# Designing a minibinder for a methyl-accepting chemotaxis protein

The target is a methyl-accepting chemotaxis protein from Gammaproteobacteria.

Target sequence: MNEITDMNAQIAAAVEQQGAVSEGINRGISSIRESADANVRTGQNNFHSATSVERLSNALSELARQFWDKRK

Starting binder: SELAKLMDANNKKTDIIDEILKKIAKLIKQLFKVMADAAASDDDSDSEADAKAAKAIAKLLKQIADLVKELRKNAGEQQDIKKKITKIVAQL

Backbone model:
Amino acid sequence: MNEITDMNAQIAAAVEQQGAVSEGINRGISSIRESADANVRTGQNNFHSATSVERLSNALSELARQFWDKRK
Amino acid sequence: SELAKLMDANNKKTDIIDEILKKIAKLIKQLFKVMADAAASDDDSDSEADAKAAKAIAKLLKQIADLVKELRKNAGEQQDIKKKITKIVAQL
């Protein structure tokens, strides 16, 4: 009688601990995903910034050409 | 882990890109100053002063263009890192 009741209590405790560990793992994976998504977003922003700066460089070259054309 | 190495490489690329952008901003400010100083000089017949100003402007434009090339290279490499991160995250 006591050994069966004790075994059921040990099984219940093990099941509860397994649930808590699984939930901790899921939170860890979510945190990693969030960090990785932020990294990806930074890369996209840097690519768009590089494109915009390239357009600015071309506009600056044209502005300098117009500047000297006016002085001729 | 592979993901951690890729995220670290991505962060290092961002630092490099930030430094290049700072250098470009400084050169653009110098370019406008040279152009403003040349415009304020009223000696239109001084071909030596005009040649020096044109040379300074051309040098600054070349330095900016070279940095833009480096910026595009690093941003492109960061896009490759991003693709690898996205692929790993899709497997989670």
């Amino acid at each position: 009688m006591n050994e069966i009741t004790d075994m059921n209590a040990q099984i219940a405790a093990a099941v509860e601990q397994q649930g808590a560990v699984s939930e901790g793992i899921n939170r860890g994976i979510s945190s990693i995903r969030e960090s990785a998504d932020a990294n990806v977003r930074t890369g996209q922003n840097n690519f768009h910034s590089a494109t915009s700066v390239e357009r600015l460089s071309n506009a600056l070259s044209e502005l300098a050409r117009q500047f000297w054309d006016k002085r001729k | 882990s592979e993901l951690a190495k890729l995220m670290d490489a991505n962060n290092k690329k961002t630092d490099i890109i930030d430094e290049i952008l700072k250098k470009i901003a400084k050169l653009i400010k110098q370019l406008f100053k040279v152009m403003a100083d040349a415009a304020a000089s009223d000696d239109d017949s001084d071909s030596e002063a005009d040649a020096k100003a044109a040379k300074a402007i051309a040098k600054l434009l070349k330095q900016i263009a070279d940095l833009v090339k480096e910026l595009r290279k690093n941003a492109g490499e960061q896009q490759d890192i991003k693709k690898k991160i996205t692929k790993i995250v899709a497997q989670l």

All structures and binding outcomes here are predicted by modelling, not measured.

## Variant 1

What do the binder mutations L3R and L92K do?

Prediction: Computed binding goes down. L3 only grazes target I32 and A36, while L92 makes a backbone hydrogen bond with target R33. A lysine there might be repelled by the arginine, but the variant's pose is too uncertain to tell. The starting design remains the running best.

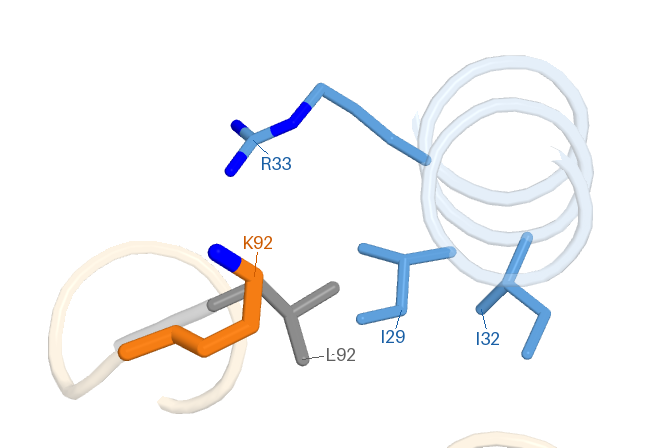
L92K near target I29, I32 and R33, overlaid on the earlier pose, with the old side chain gray, the new one orange and target residues blue. Here and below, any dashes link polar atoms that lie close in one sampled model; a bond that most other predictions lack is treated as absent in the text.

## Variant 2

How does the binder fare with M7F, M35E and S41G?

Prediction: It is less likely to bind, by the model, which finds no reliable pose. M7 normally rests on target S35, A36 and N39, and M35 on target L63 and F67. Placing charged glutamate against that hydrophobic pair is one plausible cost.

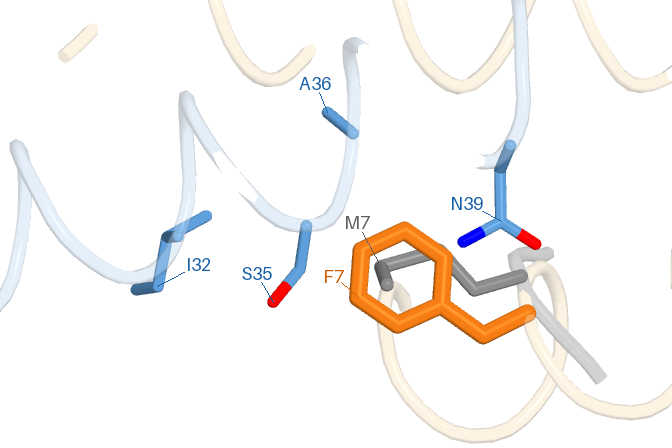
M7F beside target I32, S35, A36 and N39.

## Variant 3

What follows from N10D with L92A?

Prediction: Computed binding falls, and the binder's placement is uncertain. N10 hydrogen-bonds to target N39, including its backbone. Aspartate lacks asparagine's donor group, which may matter, though the change at L92, beside target R33, could also contribute.

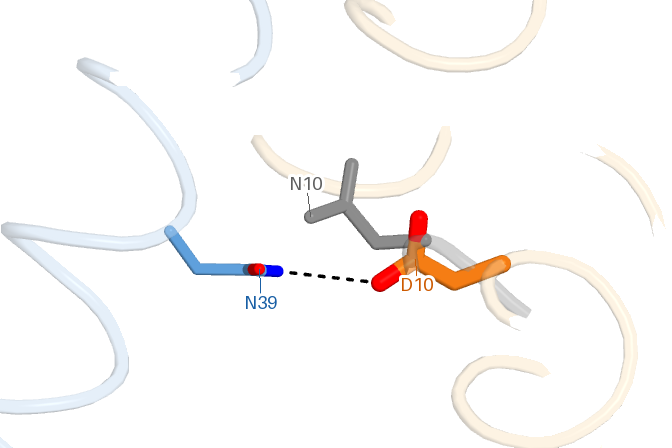
N10D beside target N39.

## Variant 4

What happens with D44Y, L61H and I85L?

Prediction: The model rates binding less likely and cannot settle on a pose. In helix 2, L61 lies against target L60 and S61, and I85 against target A36 and V40. Polar histidine or leucine's different branching could disturb these fits.

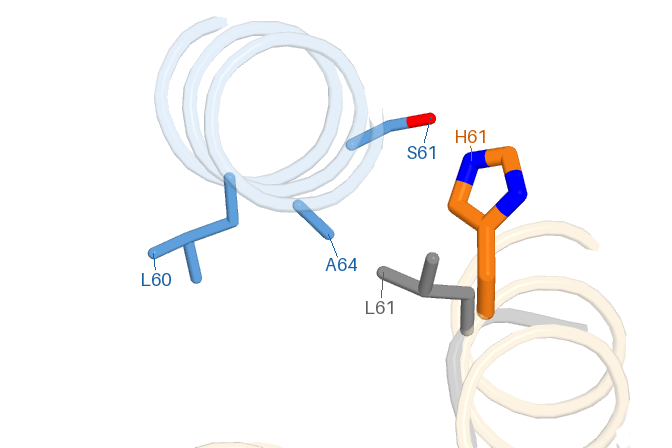
L61H among target L60, S61 and A64.

## Variant 5

What is the effect of A54K and V68T in helix 2?

Prediction: Computed binding goes up. K54 keeps alanine's contact with target W68, and its long chain may suit the broad ring. T68 touches target V53 and S57 as well as E54, a partly polar patch that may welcome a hydroxyl. Elsewhere, I57 leaves target F67 and V89 loses its hydrogen bond to target R33. Both mutations enter the running best.

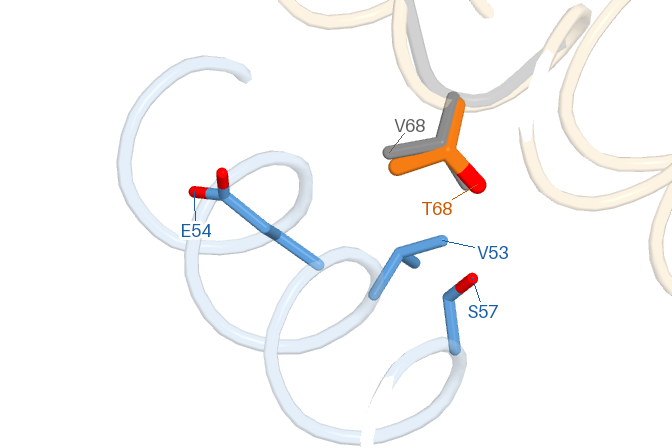
V68T with target V53, E54 and S57.

## Variant 6

Where do M7Q, M35L and R72K leave the design?

Prediction: Computed binding is essentially unchanged. Q7 gives up packing on target S35 and A36 but hydrogen-bonds to S35. L35 keeps target F67 while losing L63, and K72 preserves the salt bridge to target E54. Gains and losses may cancel, and the running best stays.

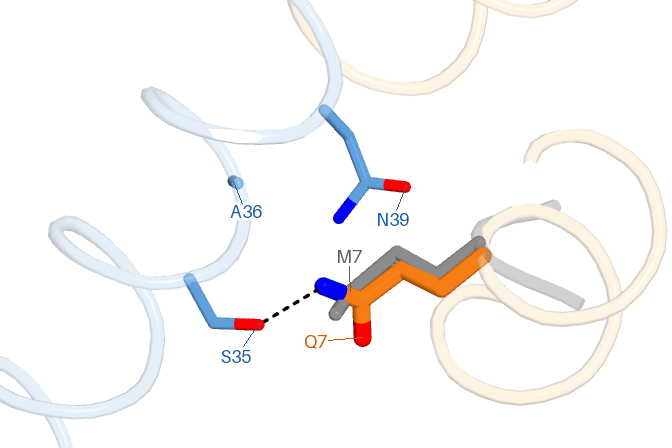
M7Q beside target S35, A36 and N39.

## Variant 7

How do N10S, D42P and I57M affect binding?

Prediction: This variant is more likely to bind, by the model. Flexible M57 reaches target A64 as well as W68, and the backbone of loop residue P42 hydrogen-bonds to target R71. The smaller S10 has less contact with target N39 but still hydrogen-bonds to it, as binder M7 and N11 now do. No mutation can be credited alone, and all three join the running best.

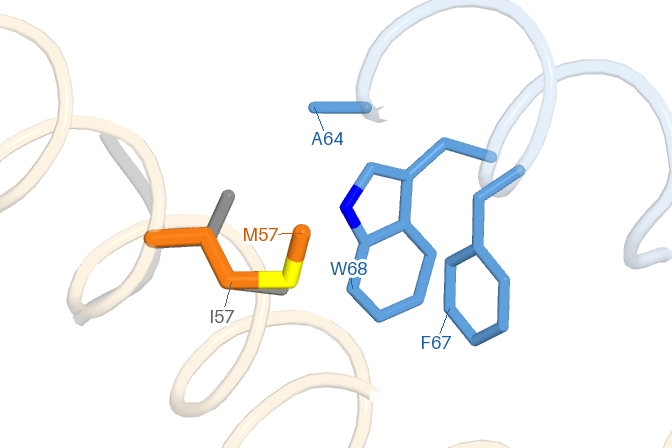
I57M near target A64, F67 and W68.

## Variant 8

What comes of D43T, K54F and V89M?

Prediction: Computed binding drops. V89 contacts target R33 in the running best, its backbone hydrogen bond restored, whereas M89 shifts to target A36 and D37. F54 still touches target W68, and T43 stays peripheral. Losing R33, or the charge at binder position 54, may be responsible.

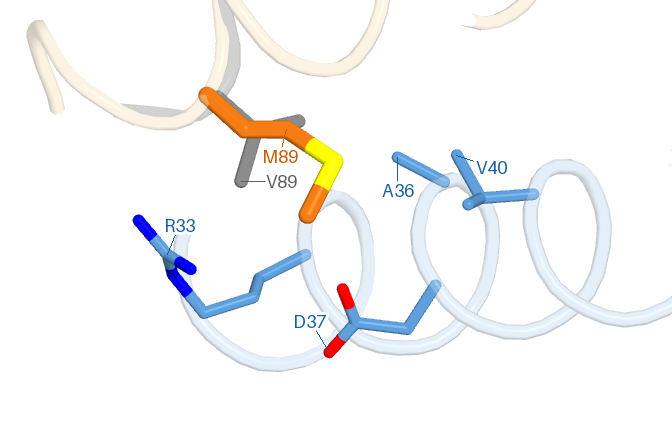
V89M with target R33, A36, D37 and V40.

## Variant 9

What does the model make of I17N, A39D and A75N?

Prediction: The binder is far less likely to bind. N17 and N75 both touch target N46, and D39 still meets target F67, so lost contacts do not explain the fall. Burying polar groups without good partners, especially a charge against phenylalanine, might.

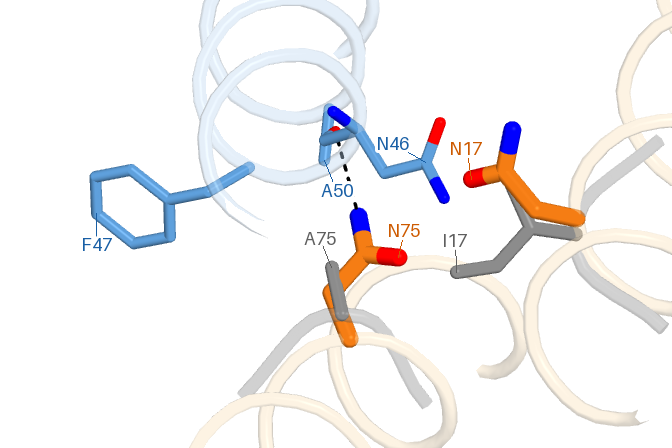
A75N and I17N near target N46, F47 and A50.

## Variant 10

How does the pair L21A and R72E perform?

Prediction: Computed binding goes down. R72 forms a salt bridge with target E54, and glutamate replaces that attraction with like charges at close range, the likeliest cause. A21 also loses leucine's faint contact with target V53.

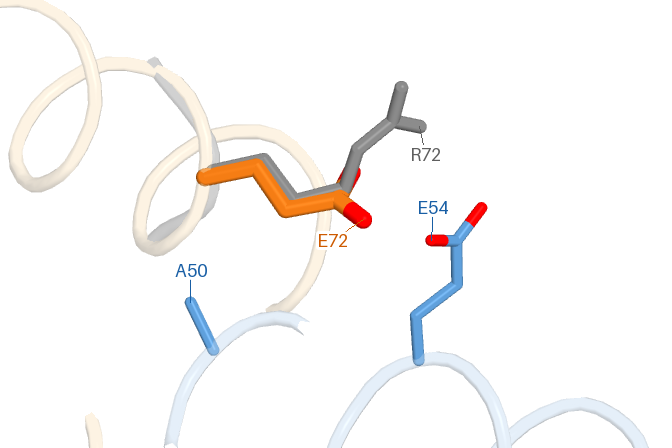
R72E beside target A50 and E54.

## Variant 11

What results from A53S, K54R and L61Y?

Prediction: Computed binding plunges, with no dependable pose. A53 and K54 normally flank target W68, while L61 fits against target L60 and S61. Tyrosine may be too bulky there, although the other mutations cloud that inference.

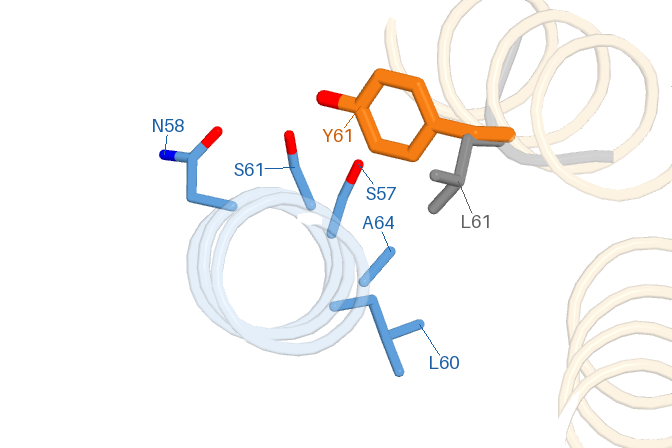
L61Y among target S57, N58, L60, S61 and A64.

## Variant 12

What about L61Y with T14R and A39I?

Prediction: By the model, binding is much less likely, and the pose is again unresolved. Larger side chains replace T14, which hydrogen-bonds to target N46, and A39, which touches target F67. Crowding is plausible at any of the mutated sites.

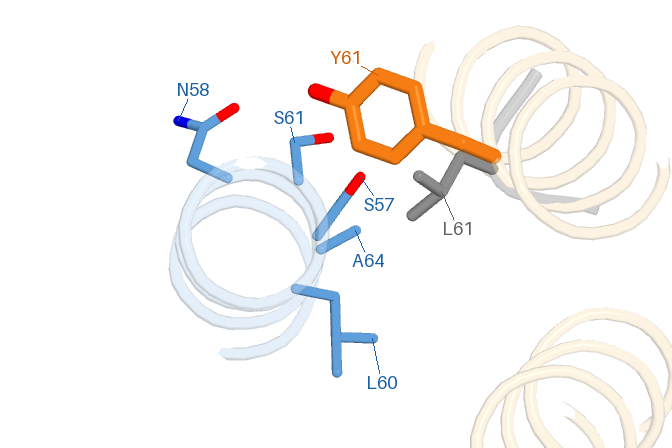
L61Y overlaid on the earlier pose, near target S57, N58, L60, S61 and A64.

## Variant 13

How do M7H, N11S and L61Y fare together?

Prediction: Computed binding falls steeply, and the model cannot place the binder reliably. M7 and N11 both hydrogen-bond to target N39 in the running best, so that site may suffer. Still, L61Y is common to three large drops, making it the leading suspect even without a test on its own.

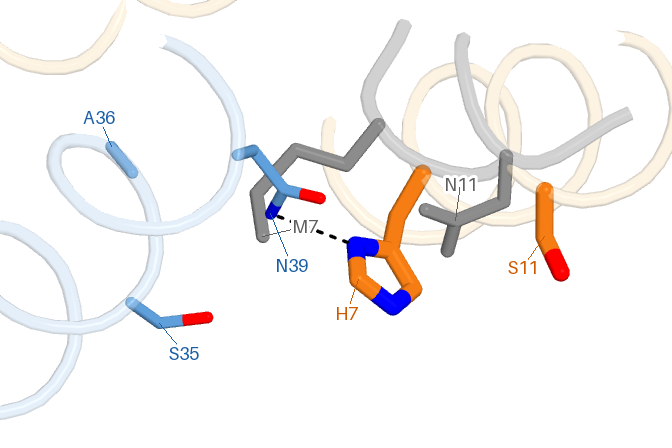
M7H and N11S near target S35, A36 and N39.

## Variant 14

What changes with D44N, Q79M and K82V?

Prediction: Computed binding rises. M79 keeps glutamine's contact with target F47 and adds Q44, while V82 takes over from lysine against target V40. Nonpolar side chains probably match the phenylalanine and valine better. Loop residue N44 makes no lasting contact, and M7 loses its hydrogen bond to target N39. This becomes the running best.

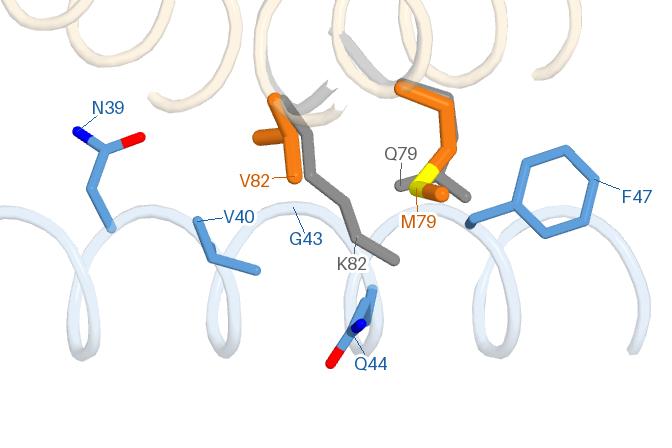
Q79M and K82V with target N39, V40, G43, Q44 and F47.

## Variant 15

What do F32I and K54V do?

Prediction: The design becomes less likely to bind, by the model. Shorter I32 no longer reaches target L60. V54 still touches target W68, but binder D50 loses its packing there and M35 leaves target F67. Thinner coverage of this hydrophobic stretch may explain the decline.

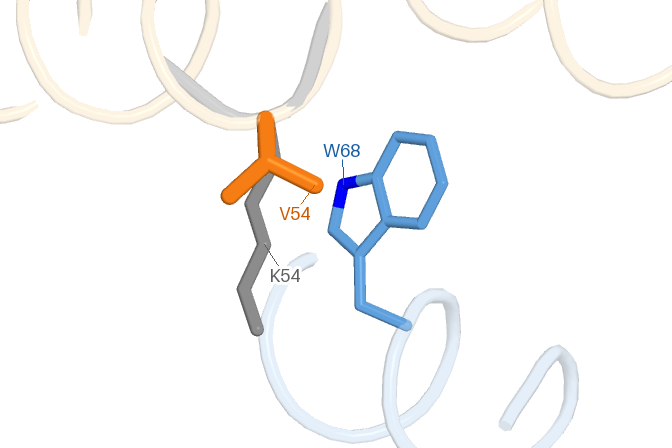
K54V beside target W68.

## Variant 16

What is the outcome of I17V, Q78N and I85R?

Prediction: Computed binding goes down sharply. V17 still meets target N46, but N78, shorter than glutamine, loses its hydrogen bond to that residue and only brushes target G43. R85 abandons target A36 and V40, a nonpolar patch presumably ill suited to a charge. Binder M7 and N11 lose contacts too.

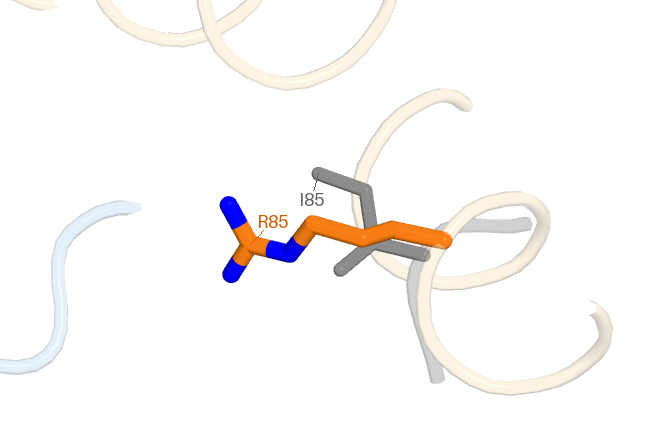
I85R with the old binder overlaid on the new pose, and no target residue near enough to draw.

## Variant 17

How does the binder respond to K54L and L61A?

Prediction: It is far less likely to bind, by the model. L54 keeps contact with target W68, but A61 loses target L60 and hardly reaches S61. Binder L31 also leaves L60, suggesting that alanine underfills the site. With the histidine and tyrosine results, this points to a need for leucine's size and nonpolar character.

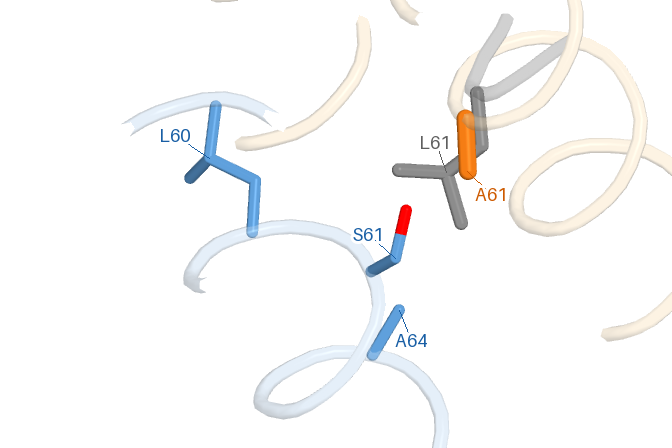
L61A near target L60, S61 and A64.

## The resulting design

Variant 14 is the best overall, carrying N10S, D42P, D44N, A54K, I57M, V68T, Q79M and K82V. Its modelled interface is confident, and it is predicted to be far more likely to bind than the start.

Final binder: SELAKLMDASNKKTDIIDEILKKIAKLIKQLFKVMADAAASPDNSDSEADAKAKKAMAKLLKQIADLTKELRKNAGEQMDIVKKITKIVAQL

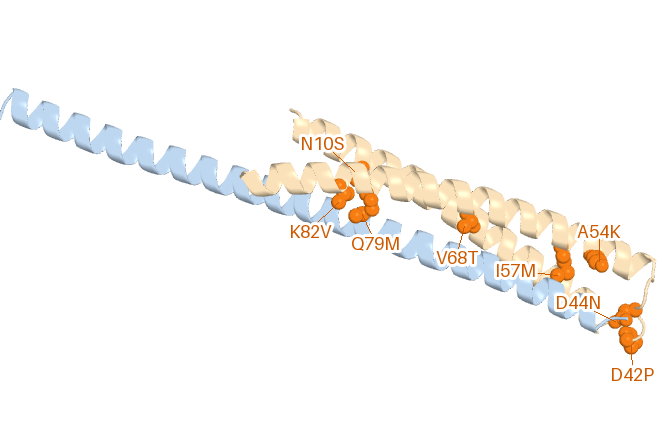
The final complex, with the target pale blue, the binder pale orange and side chains that differ from the start as orange spheres.

## What this target wants

The predictions favor hydrophobic coverage along the target helix, though every mutation was tested in combination. Binder I28, L31, F32 and L61 surround target L60. M35 and a small A39 meet target F67, while A53, K54 and M57 cover target W68. Toward the other end, nonpolar M79, V82 and I85 suit target F47, V40 and A36.

They also favor specific polar partners: a positive charge at binder 72 for target E54, D50 for target R71, and neutral hydrogen-bonding residues at 10, 11, 14 and 78 for target N39 and N46. Threonine at 68 fits beside target V53 and E54.

The predictions argue against replacing binder L61, shortening F32 or Q78, and placing charges at 35, 39 or 85 or a negative charge at 72. Hydrophobic replacements for K54 keep touching target W68, yet appear only in variants with lower computed binding.